Side-chain swaps in a minibinder against a Fervidicoccus nucleoside triphosphatase

Target sequence: MAVKIYITGPPRSGKTTLIMKILPYLEKLSLRFMGFVTPEQSVGGERKGFNLFFLPWGRQLELASIEQKPGYNMKHGRYWLNPSAGKEIASVLREAINNEEIELIIVDEIGPMELAFREFREAIEDSIVSQKNVIATFHISLSSRFPHIFSEIEKGLIIDLRRMGWEEAHLTLLERIKKVKRSGGKDS

Starting binder sequence: MMDEKFFSLLETFVEEMLKNIKRMKKEGYSPEDIIFSAEEFFEAMKVLIRFYLRQKKWEKRKRRR

A model of the two together, with the target as the first chain:
Amino acid sequence: MAVKIYITGPPRSGKTTLIMKILPYLEKLSLRFMGFVTPEQSVGGERKGFNLFFLPWGRQLELASIEQKPGYNMKHGRYWLNPSAGKEIASVLREAINNEEIELIIVDEIGPMELAFREFREAIEDSIVSQKNVIATFHISLSSRFPHIFSEIEKGLIIDLRRMGWEEAHLTLLERIKKVKRSGGKDS
Amino acid sequence: MMDEKFFSLLETFVEEMLKNIKRMKKEGYSPEDIIFSAEEFFEAMKVLIRFYLRQKKWEKRKRRR
Repeated sequence: MAVKIYITGPPRSGKTTLIMKILPYLEKLSLRFMGFVTPEQSVGGERKGFNLFFLPWGRQLELASIEQKPGYNMKHGRYWLNPSAGKEIASVLREAINNEEIELIIVDEIGPMELAFREFREAIEDSIVSQKNVIATFHISLSSRFPHIFSEIEKGLIIDLRRMGWEEAHLTLLERIKKVKRSGGKDS
Repeated sequence: MMDEKFFSLLETFVEEMLKNIKRMKKEGYSPEDIIFSAEEFFEAMKVLIRFYLRQKKWEKRKRRR
């Protein structure tokens, strides 16, 4: 059965850092993964937006900015959303689902900004119920704002940083990653 | 031509490592545990840098001519 791990917690609780910290272990296990993380843009401690870092390619793209830019026509809170980002995060999930060589989908974050893109919302819903292994973070408001998605997430393992210490969460995540079933016949 | 997004990512990651060290000290973790955790942060940072450098090589090839 596919491994489904979902991490939640307050803003700046280290969710993105947990995802990035497991990357060396995924490589040691020769797991083929793809997806993205969403680091903040900050200037002098002030959050100015969010970026995307696509895995494993290292390509980057702006997800959202407090500044409206050409083509940024959708606003979420105080942030203007990059429509190209919405298409790209959806596209990476569709590729991961359809590519038999990809064993693990990584998403940081299943949150209100990302879910504002319909194509991403549909792709993440399909990813969650797919036979692919998934490691994702999700926004603490997901249960109230997107109950259909949350009901599927509840079928997996939830690591909640409000209830579990960060080091314990990290060790739990590593333990579960070791149980991810590899496909293919490659020798180590 | 600066890759400010990647530099911002690295800065954030180093800040998170520092916060983690301080938190573990406050919570009474052993020096060995703290050093091991720091080593894991460095390994993760090396992976991120490798992905970035590979992407930059790919982009340079595409801009040929």

The target was a nucleoside triphosphatase from Fervidicoccus, or possibly one domain of it. The 65-residue binder met it with two helices, covering the target's helical stretch from Thr17 to Glu27, the strands and loop around Phe53 and Gln60, and a second helical patch at Trp166 and Glu167. All structures and binding effects described here were computed, and experiments would be needed to confirm them.

Each variant was built from, and compared with, the best design up to that point, called the incumbent. Swaps always refer to binder residues.

(1) Lys5→Tyr/Phe41→Leu. Lys5 lay against target Asn51, Gln60, Leu61 and Glu62, and Phe41 against target Thr17, Lys21 and Trp166. Predicted affinity fell sharply, and the starting design remained the incumbent. Tyr5 touched only target Gln41 and Asn51, while Leu41 kept only Lys21. Removing a positive charge near Glu62 and an aromatic ring beside Trp166 could both have contributed.

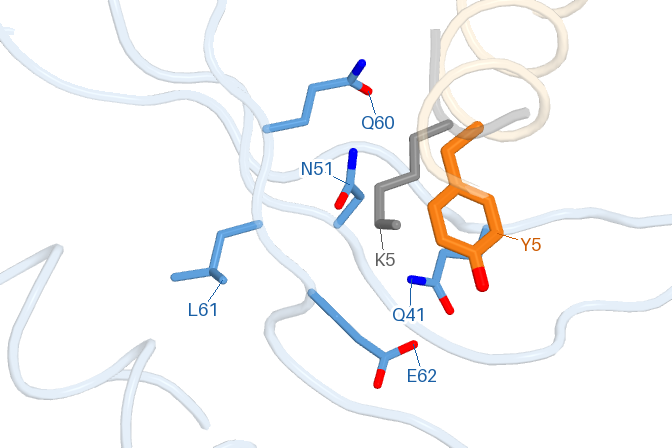
Lys5→Tyr near target Asn51, Gln60 and Glu62, with the old side chain in gray, the new one in orange and target residues in blue. Dashes in these pictures mark polar contacts in a single prediction; a bond that most other predictions lack is treated as absent in the text.

(2) Lys19→Arg/Glu40→Met/Ala44→Met. Lys19 only grazed target Arg12. The binder's Glu40 formed a salt bridge with target Lys21 and a hydrogen bond to Tyr25, and Ala44 sat against target Lys21 and Pro24. The variant was computed to be highly unfavorable and could not be placed reliably on the target. Methionine cannot form the salt bridge, and at position 44 it may have been too bulky.

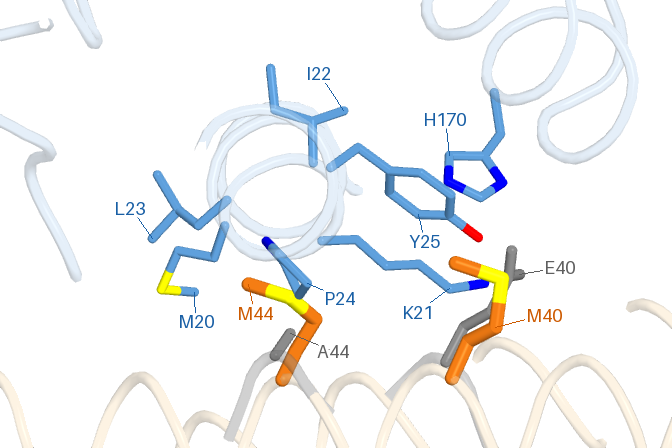
Ala44→Met and Glu40→Met, superposed on the incumbent's pose, near target Lys21, Pro24 and Tyr25.

(3) Ser8→Lys/Phe41→Trp. Ser8 made marginal contact with target Glu40, Gln41 and Ser42, while Phe41 lay among target Thr17, Lys21 and Trp166. This variant greatly underperformed in silico, with no dependable binding geometry. The larger indole may not have fitted the space held by phenylalanine, although the new lysine could also have been responsible.

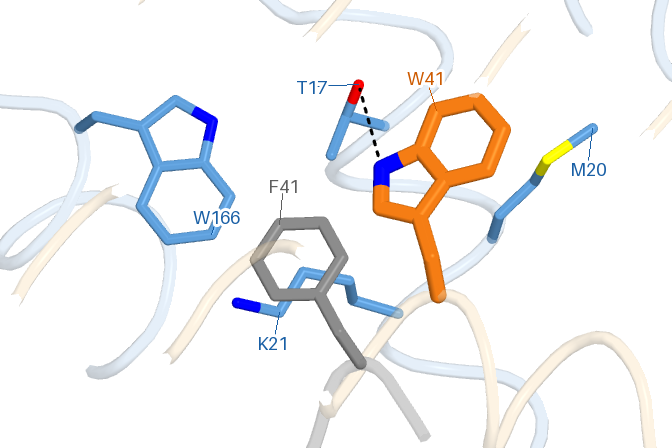
Phe41→Trp beside target Thr17, Met20, Lys21 and Trp166.

(4) Asn20→Ser/Phe41→Tyr. Asn20 brushed target Trp166 and Glu167, and Phe41 still held its original contacts. Predicted affinity rose, and this variant became the incumbent. Ser20 formed a hydrogen bond to target Glu167, whereas Tyr41 retained Thr17 and Lys21 but lost Trp166. The unchanged Lys5 also gained a salt bridge with target Glu62. A short hydroxyl donor well placed for a carboxylate was a plausible source of the gain, but it was not tested alone.

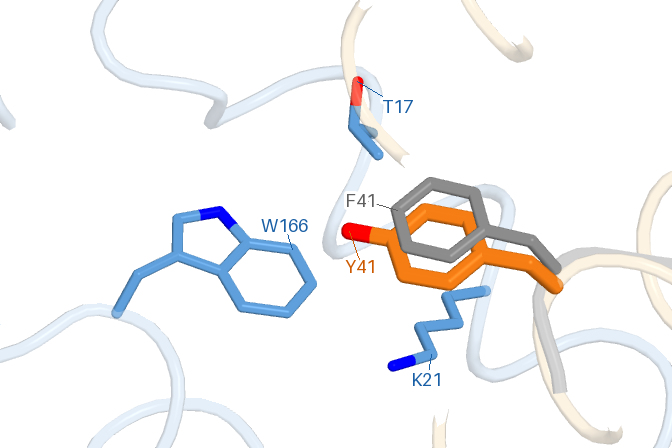
Phe41→Tyr with target Thr17, Lys21 and Trp166.

(5) Ala44→Tyr/Phe51→Trp. Ala44 faced target Lys21 and Pro24, and Phe51 rested on target Phe53, Leu55 and Pro56. The result was expected to be a much weaker binder, and its position on the target was uncertain. Both swaps added bulk where the surfaces already met, suggesting crowding. This was the second setback involving a larger residue at position 44.

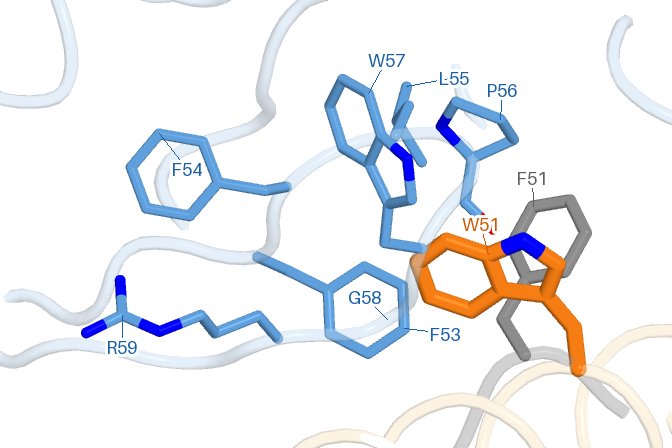
Phe51→Trp, overlaid on the incumbent's pose, near target Phe53, Leu55 and Pro56.

(6) Tyr41→Phe/Trp58→Tyr. Tyr41 touched target Thr17 and Lys21, while Trp58 had no persistent partner on the target. The variant outperformed the incumbent in silico and replaced it. The restored Phe41 regained target Trp166 and kept Lys21, though not Thr17, and Tyr58 stayed clear of the interface. A plain phenyl ring may have suited Trp166 better, but an indirect effect of Tyr58 could not be excluded. The reversal also hinted that Ser20 had driven the earlier gain.

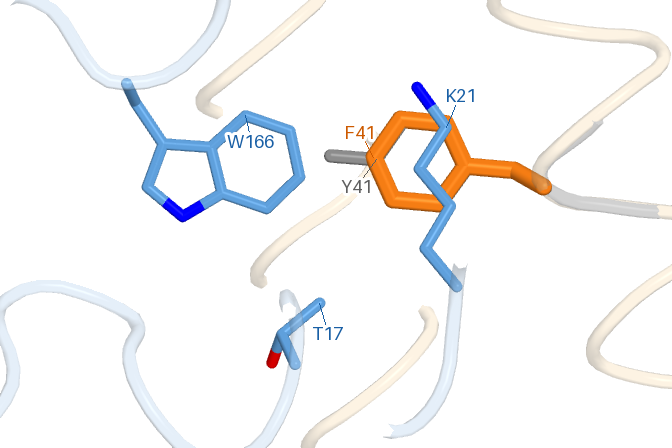
Tyr41→Phe among target Thr17, Lys21 and Trp166.

(7) Phe6→Gln/Ser20→Ala. Phe6 leaned on target Phe53 and made a backbone hydrogen bond to Gln60, while Ser20 bonded to target Glu167. Predicted affinity fell steeply. Gln6 made no lasting contact, Ala20 scarcely reached Glu167, and Lys5 lost target Asn51 and Glu62. Giving up an aromatic contact and a hydrogen bond at opposite ends of the site probably loosened the first helix.

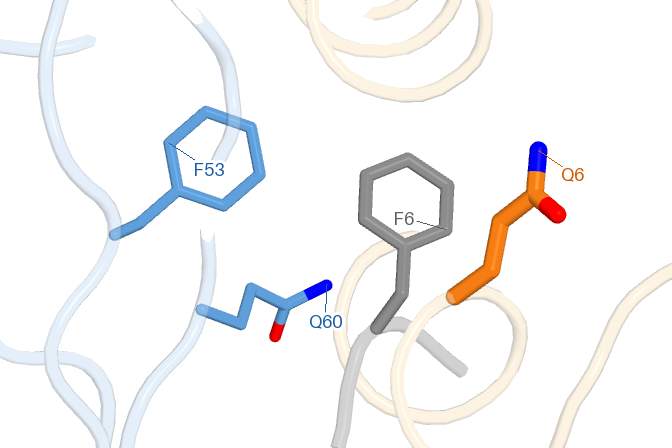
Phe6→Gln near target Phe53 and Gln60.

(8) Phe6→Gln/Leu48→Ala. Phe6 and Leu48 both touched target Phe53, and Leu48 also reached target Met20. The pair was computed to be strongly unfavorable, and no credible complex emerged. The swaps stripped nonpolar surface from both helices at once, probably leaving the hydrophobic center of the site poorly covered.

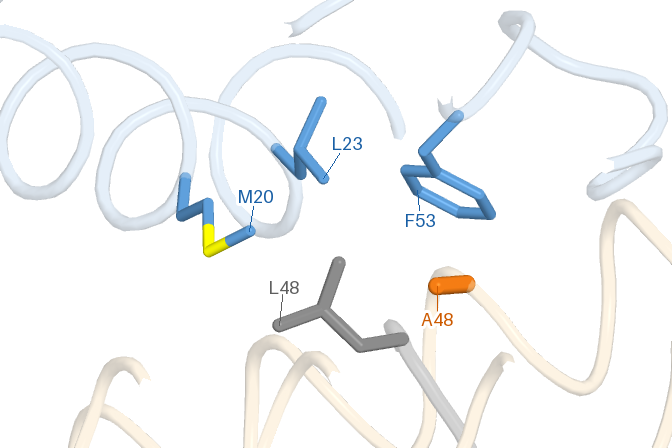
Leu48→Ala facing target Met20, Leu23 and Phe53.

(9) Met24→Val/Glu40→Arg/Ala44→Glu. Met24 lay against target Glu167, the binder's Glu40 paired with target Lys21, and Ala44 adjoined target Lys21 and Pro24. The variant underperformed badly in silico and had no well-defined placement. Arginine would have faced Lys21 with a like charge, and glutamate again enlarged position 44. Either was a reasonable explanation, and the effect of Val24 remained unknown.

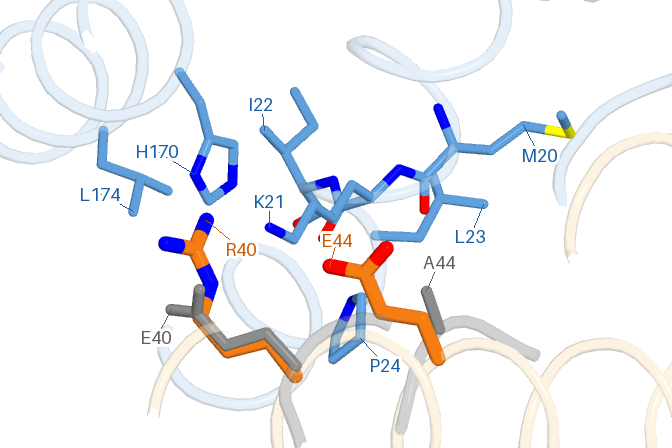
Ala44→Glu and Glu40→Arg, superposed on the incumbent's pose, around target Lys21, Pro24 and His170.

(10) Leu48→Tyr/Arg50→Asp. Leu48 spanned target Met20 and Phe53, and Arg50 formed a salt bridge with target Glu27. A far weaker binder was expected, and the model could not settle how it docked. Aspartate would have turned an attractive charge pair into a repulsive one, while tyrosine may have been too large or too polar for the leucine's place.

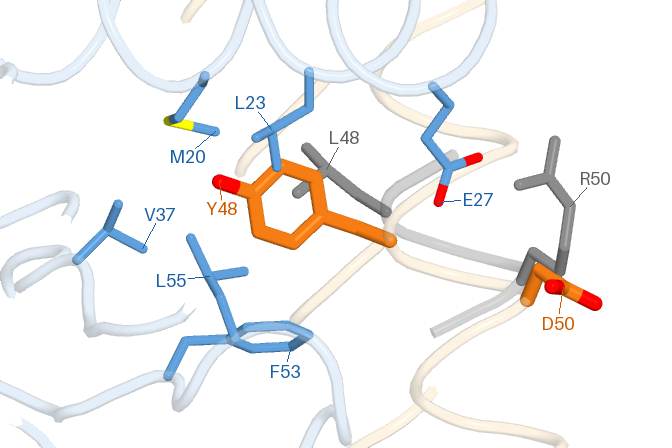
Leu48→Tyr and Arg50→Asp near target Met20, Leu23, Glu27 and Phe53.

(11) Phe6→Asn/Glu16→Lys. Phe6 engaged target Phe53 and Gln60, and Glu16 touched target Thr17. Predicted affinity dropped by a wide margin. Asn6 exchanged the old contacts for a hydrogen bond to target Asn51, while Lys16 still reached Thr17. Lys5 lost target Asn51 and Glu62 and came near the like-charged target Lys69. A polar bond apparently did not replace the ring, although the charge reversal at position 16 may have added to the loss.

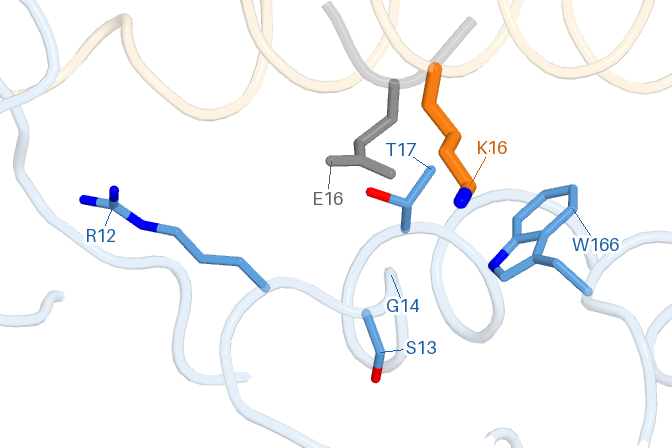
Glu16→Lys beside target Arg12, Thr17 and Trp166.

(12) Phe6→Gly/Glu40→Ser. Phe6 contacted target Phe53 and Gln60, and the binder's Glu40 was paired with target Lys21. The variant was computed to be unfavorable, though less so than the other Phe6 variants. Gly6 had no stable contact, and Ser40 traded the salt bridge for a hydrogen bond to target His170. Both lost interactions probably mattered, but the contacts did not explain why the penalty was milder.

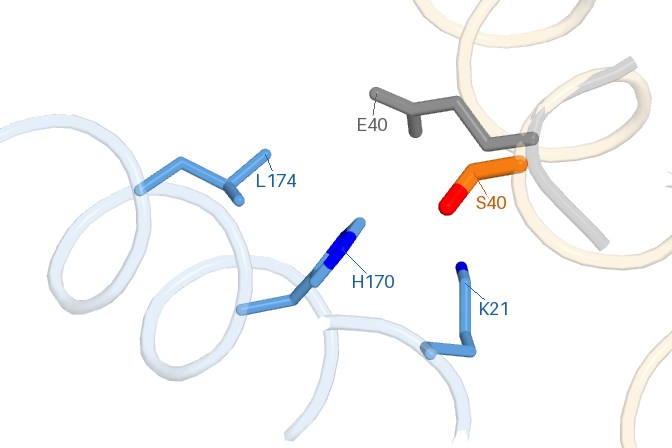
Glu40→Ser with target Lys21, His170 and Leu174.

(13) Lys5→Arg/Phe51→Tyr/Gln55→Gly. Lys5 touched target Asn51, Gln60 and Glu62; Phe51 touched target Phe33, Phe53, Leu55 and Pro56; and Gln55 touched target Gly58 and Arg59. The variant was expected to be a stronger binder and became the incumbent. Arg5 made a hydrogen bond to Asn51 and a salt bridge with Glu62, despite lying near target Lys69. Tyr51 kept the ring's contacts and added a hydrogen bond to target Glu27. Gly55 formed a backbone-to-backbone hydrogen bond with target Trp57, perhaps because lacking a side chain allowed a closer approach. Tyr52 now met target Phe53, which Leu48 no longer touched. Any of the three swaps could have supplied the gain.

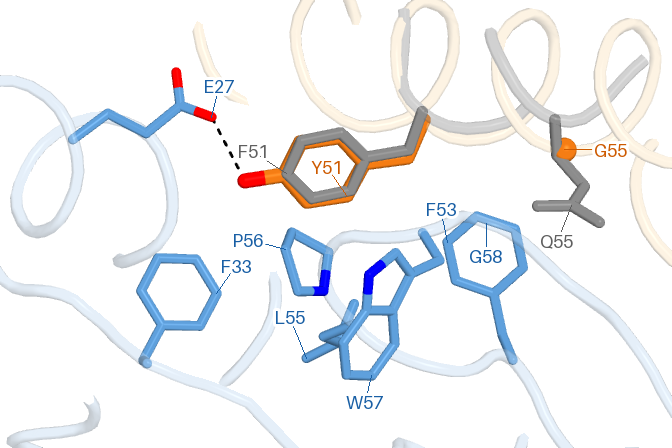
Phe51→Tyr and Gln55→Gly near target Glu27, Phe53, Pro56 and Trp57.

(14) Glu16→Asn/Glu43→Ala/Tyr52→Phe. These residues touched target Thr17, Pro24 and Phe53, respectively. Predicted affinity was essentially unchanged, and the incumbent was retained. All three contacts survived, and Asn16 added a hydrogen bond to Thr17. Unless opposing effects canceled, the two acidic groups and the tyrosine hydroxyl contributed little.

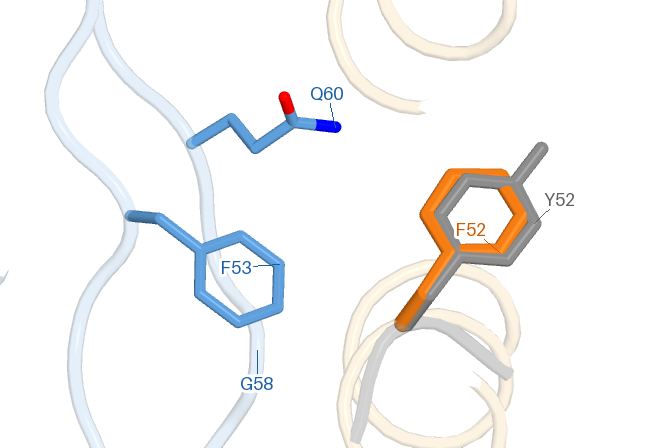
Tyr52→Phe beside target Phe53, Gly58 and Gln60.

(15) Glu27→Lys/Glu43→Ala. The binder's Glu27 lay close to the like-charged target Glu167, and Glu43 touched target Pro24. The variant performed on a par with the incumbent in silico and was not adopted. Lys27 formed a salt bridge with Glu167, and Ala43 kept Pro24. The better charge match may have been worth little because Ser20 and Arg23 already engaged that carboxylate.

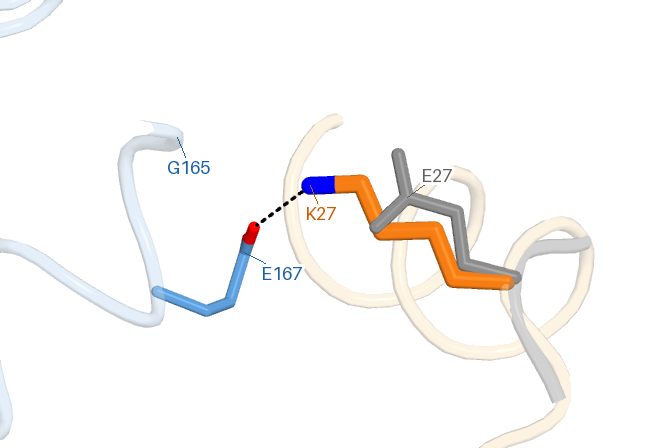
Glu27→Lys near target Gly165 and Glu167.

(16) Glu15→Gly/Arg54→Lys. Glu15 had no regular target contact, while Arg54 lay against target Trp57 and donated a hydrogen bond to the backbone of Pro56. The swaps were computed to be about neutral, so the incumbent stood. Gly15 remained uninvolved, and Lys54 kept Trp57 but lost the hydrogen bond, which therefore seemed dispensable.

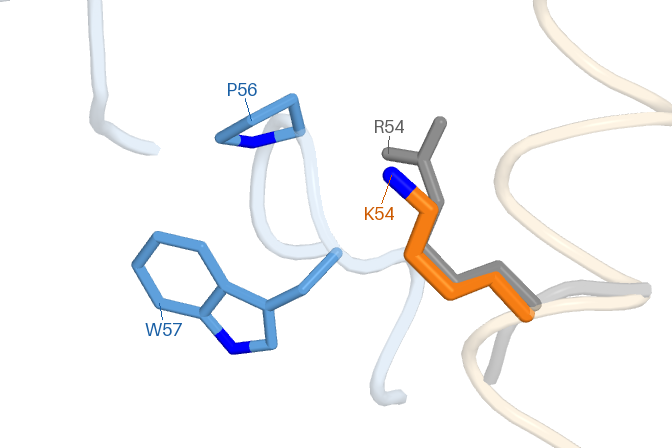
Arg54→Lys next to target Pro56 and Trp57.

(17) Leu48→Gln/Tyr52→Leu. Leu48 contacted target Met20, and Tyr52 contacted target Phe53. Predicted affinity fell heavily, and no trustworthy arrangement of the complex was found. Glutamine put a polar amide into a nonpolar patch, and leucine removed the ring that Phe52 had preserved. Either change could have disrupted the hydrophobic center.

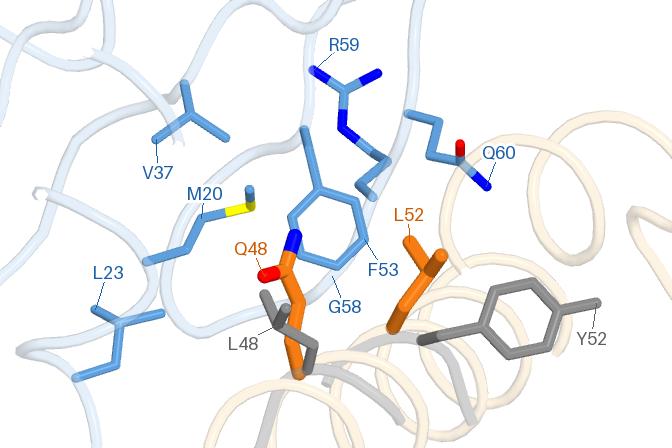
Leu48→Gln and Tyr52→Leu, overlaid on the incumbent's pose, near target Met20, Leu23 and Phe53.

The best design overall was variant 13, which carried Lys5→Arg/Asn20→Ser/Phe51→Tyr/Gln55→Gly/Trp58→Tyr relative to the start. It was expected to be a much stronger binder than the starting design, and its interface was modelled with confidence.

Final binder sequence: MMDERFFSLLETFVEEMLKSIKRMKKEGYSPEDIIFSAEEFFEAMKVLIRYYLRGKKYEKRKRRR

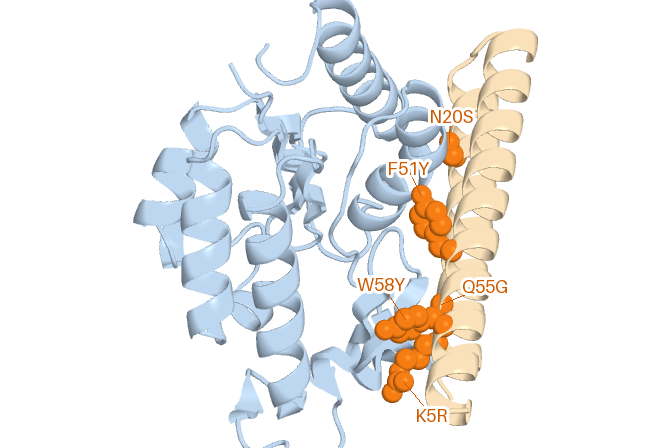
The final complex, with the target in pale blue, the binder in pale orange and the side chains that differ from the start as orange spheres.

Because swaps were always made in groups, the preferences at single positions remained inferences. The predictions favored a hydrophobic center over target Met20 and Phe53, formed by binder Phe6, Leu9, Phe13, Leu48 and aromatic rings at 51 and 52, although Leu9 and Phe13 were never varied. They also favored phenylalanine at 41, against target Lys21 and Trp166, and a small alanine at 44, against target Lys21 and Pro24.

Around that center, the predictions favored matched polar groups: binder Arg5 for target Asn51 and Glu62, Ser20 for target Glu167, Glu40 for target Lys21, and Arg50 and Tyr51 for target Glu27. Glycine at 55 accompanied a backbone bond to target Trp57. Binder positions 15, 27, 43 and 54 appeared tolerant of the swaps tried, and extra polar bonds from 16 or 27 brought no computed gain.

The changes to avoid, on these predictions, were replacing Phe6 or Leu48, enlarging Ala44, removing the ring at 41 or 52, placing tryptophan at 41 or 51, and removing or reversing the charges of binder Glu40 and Arg50.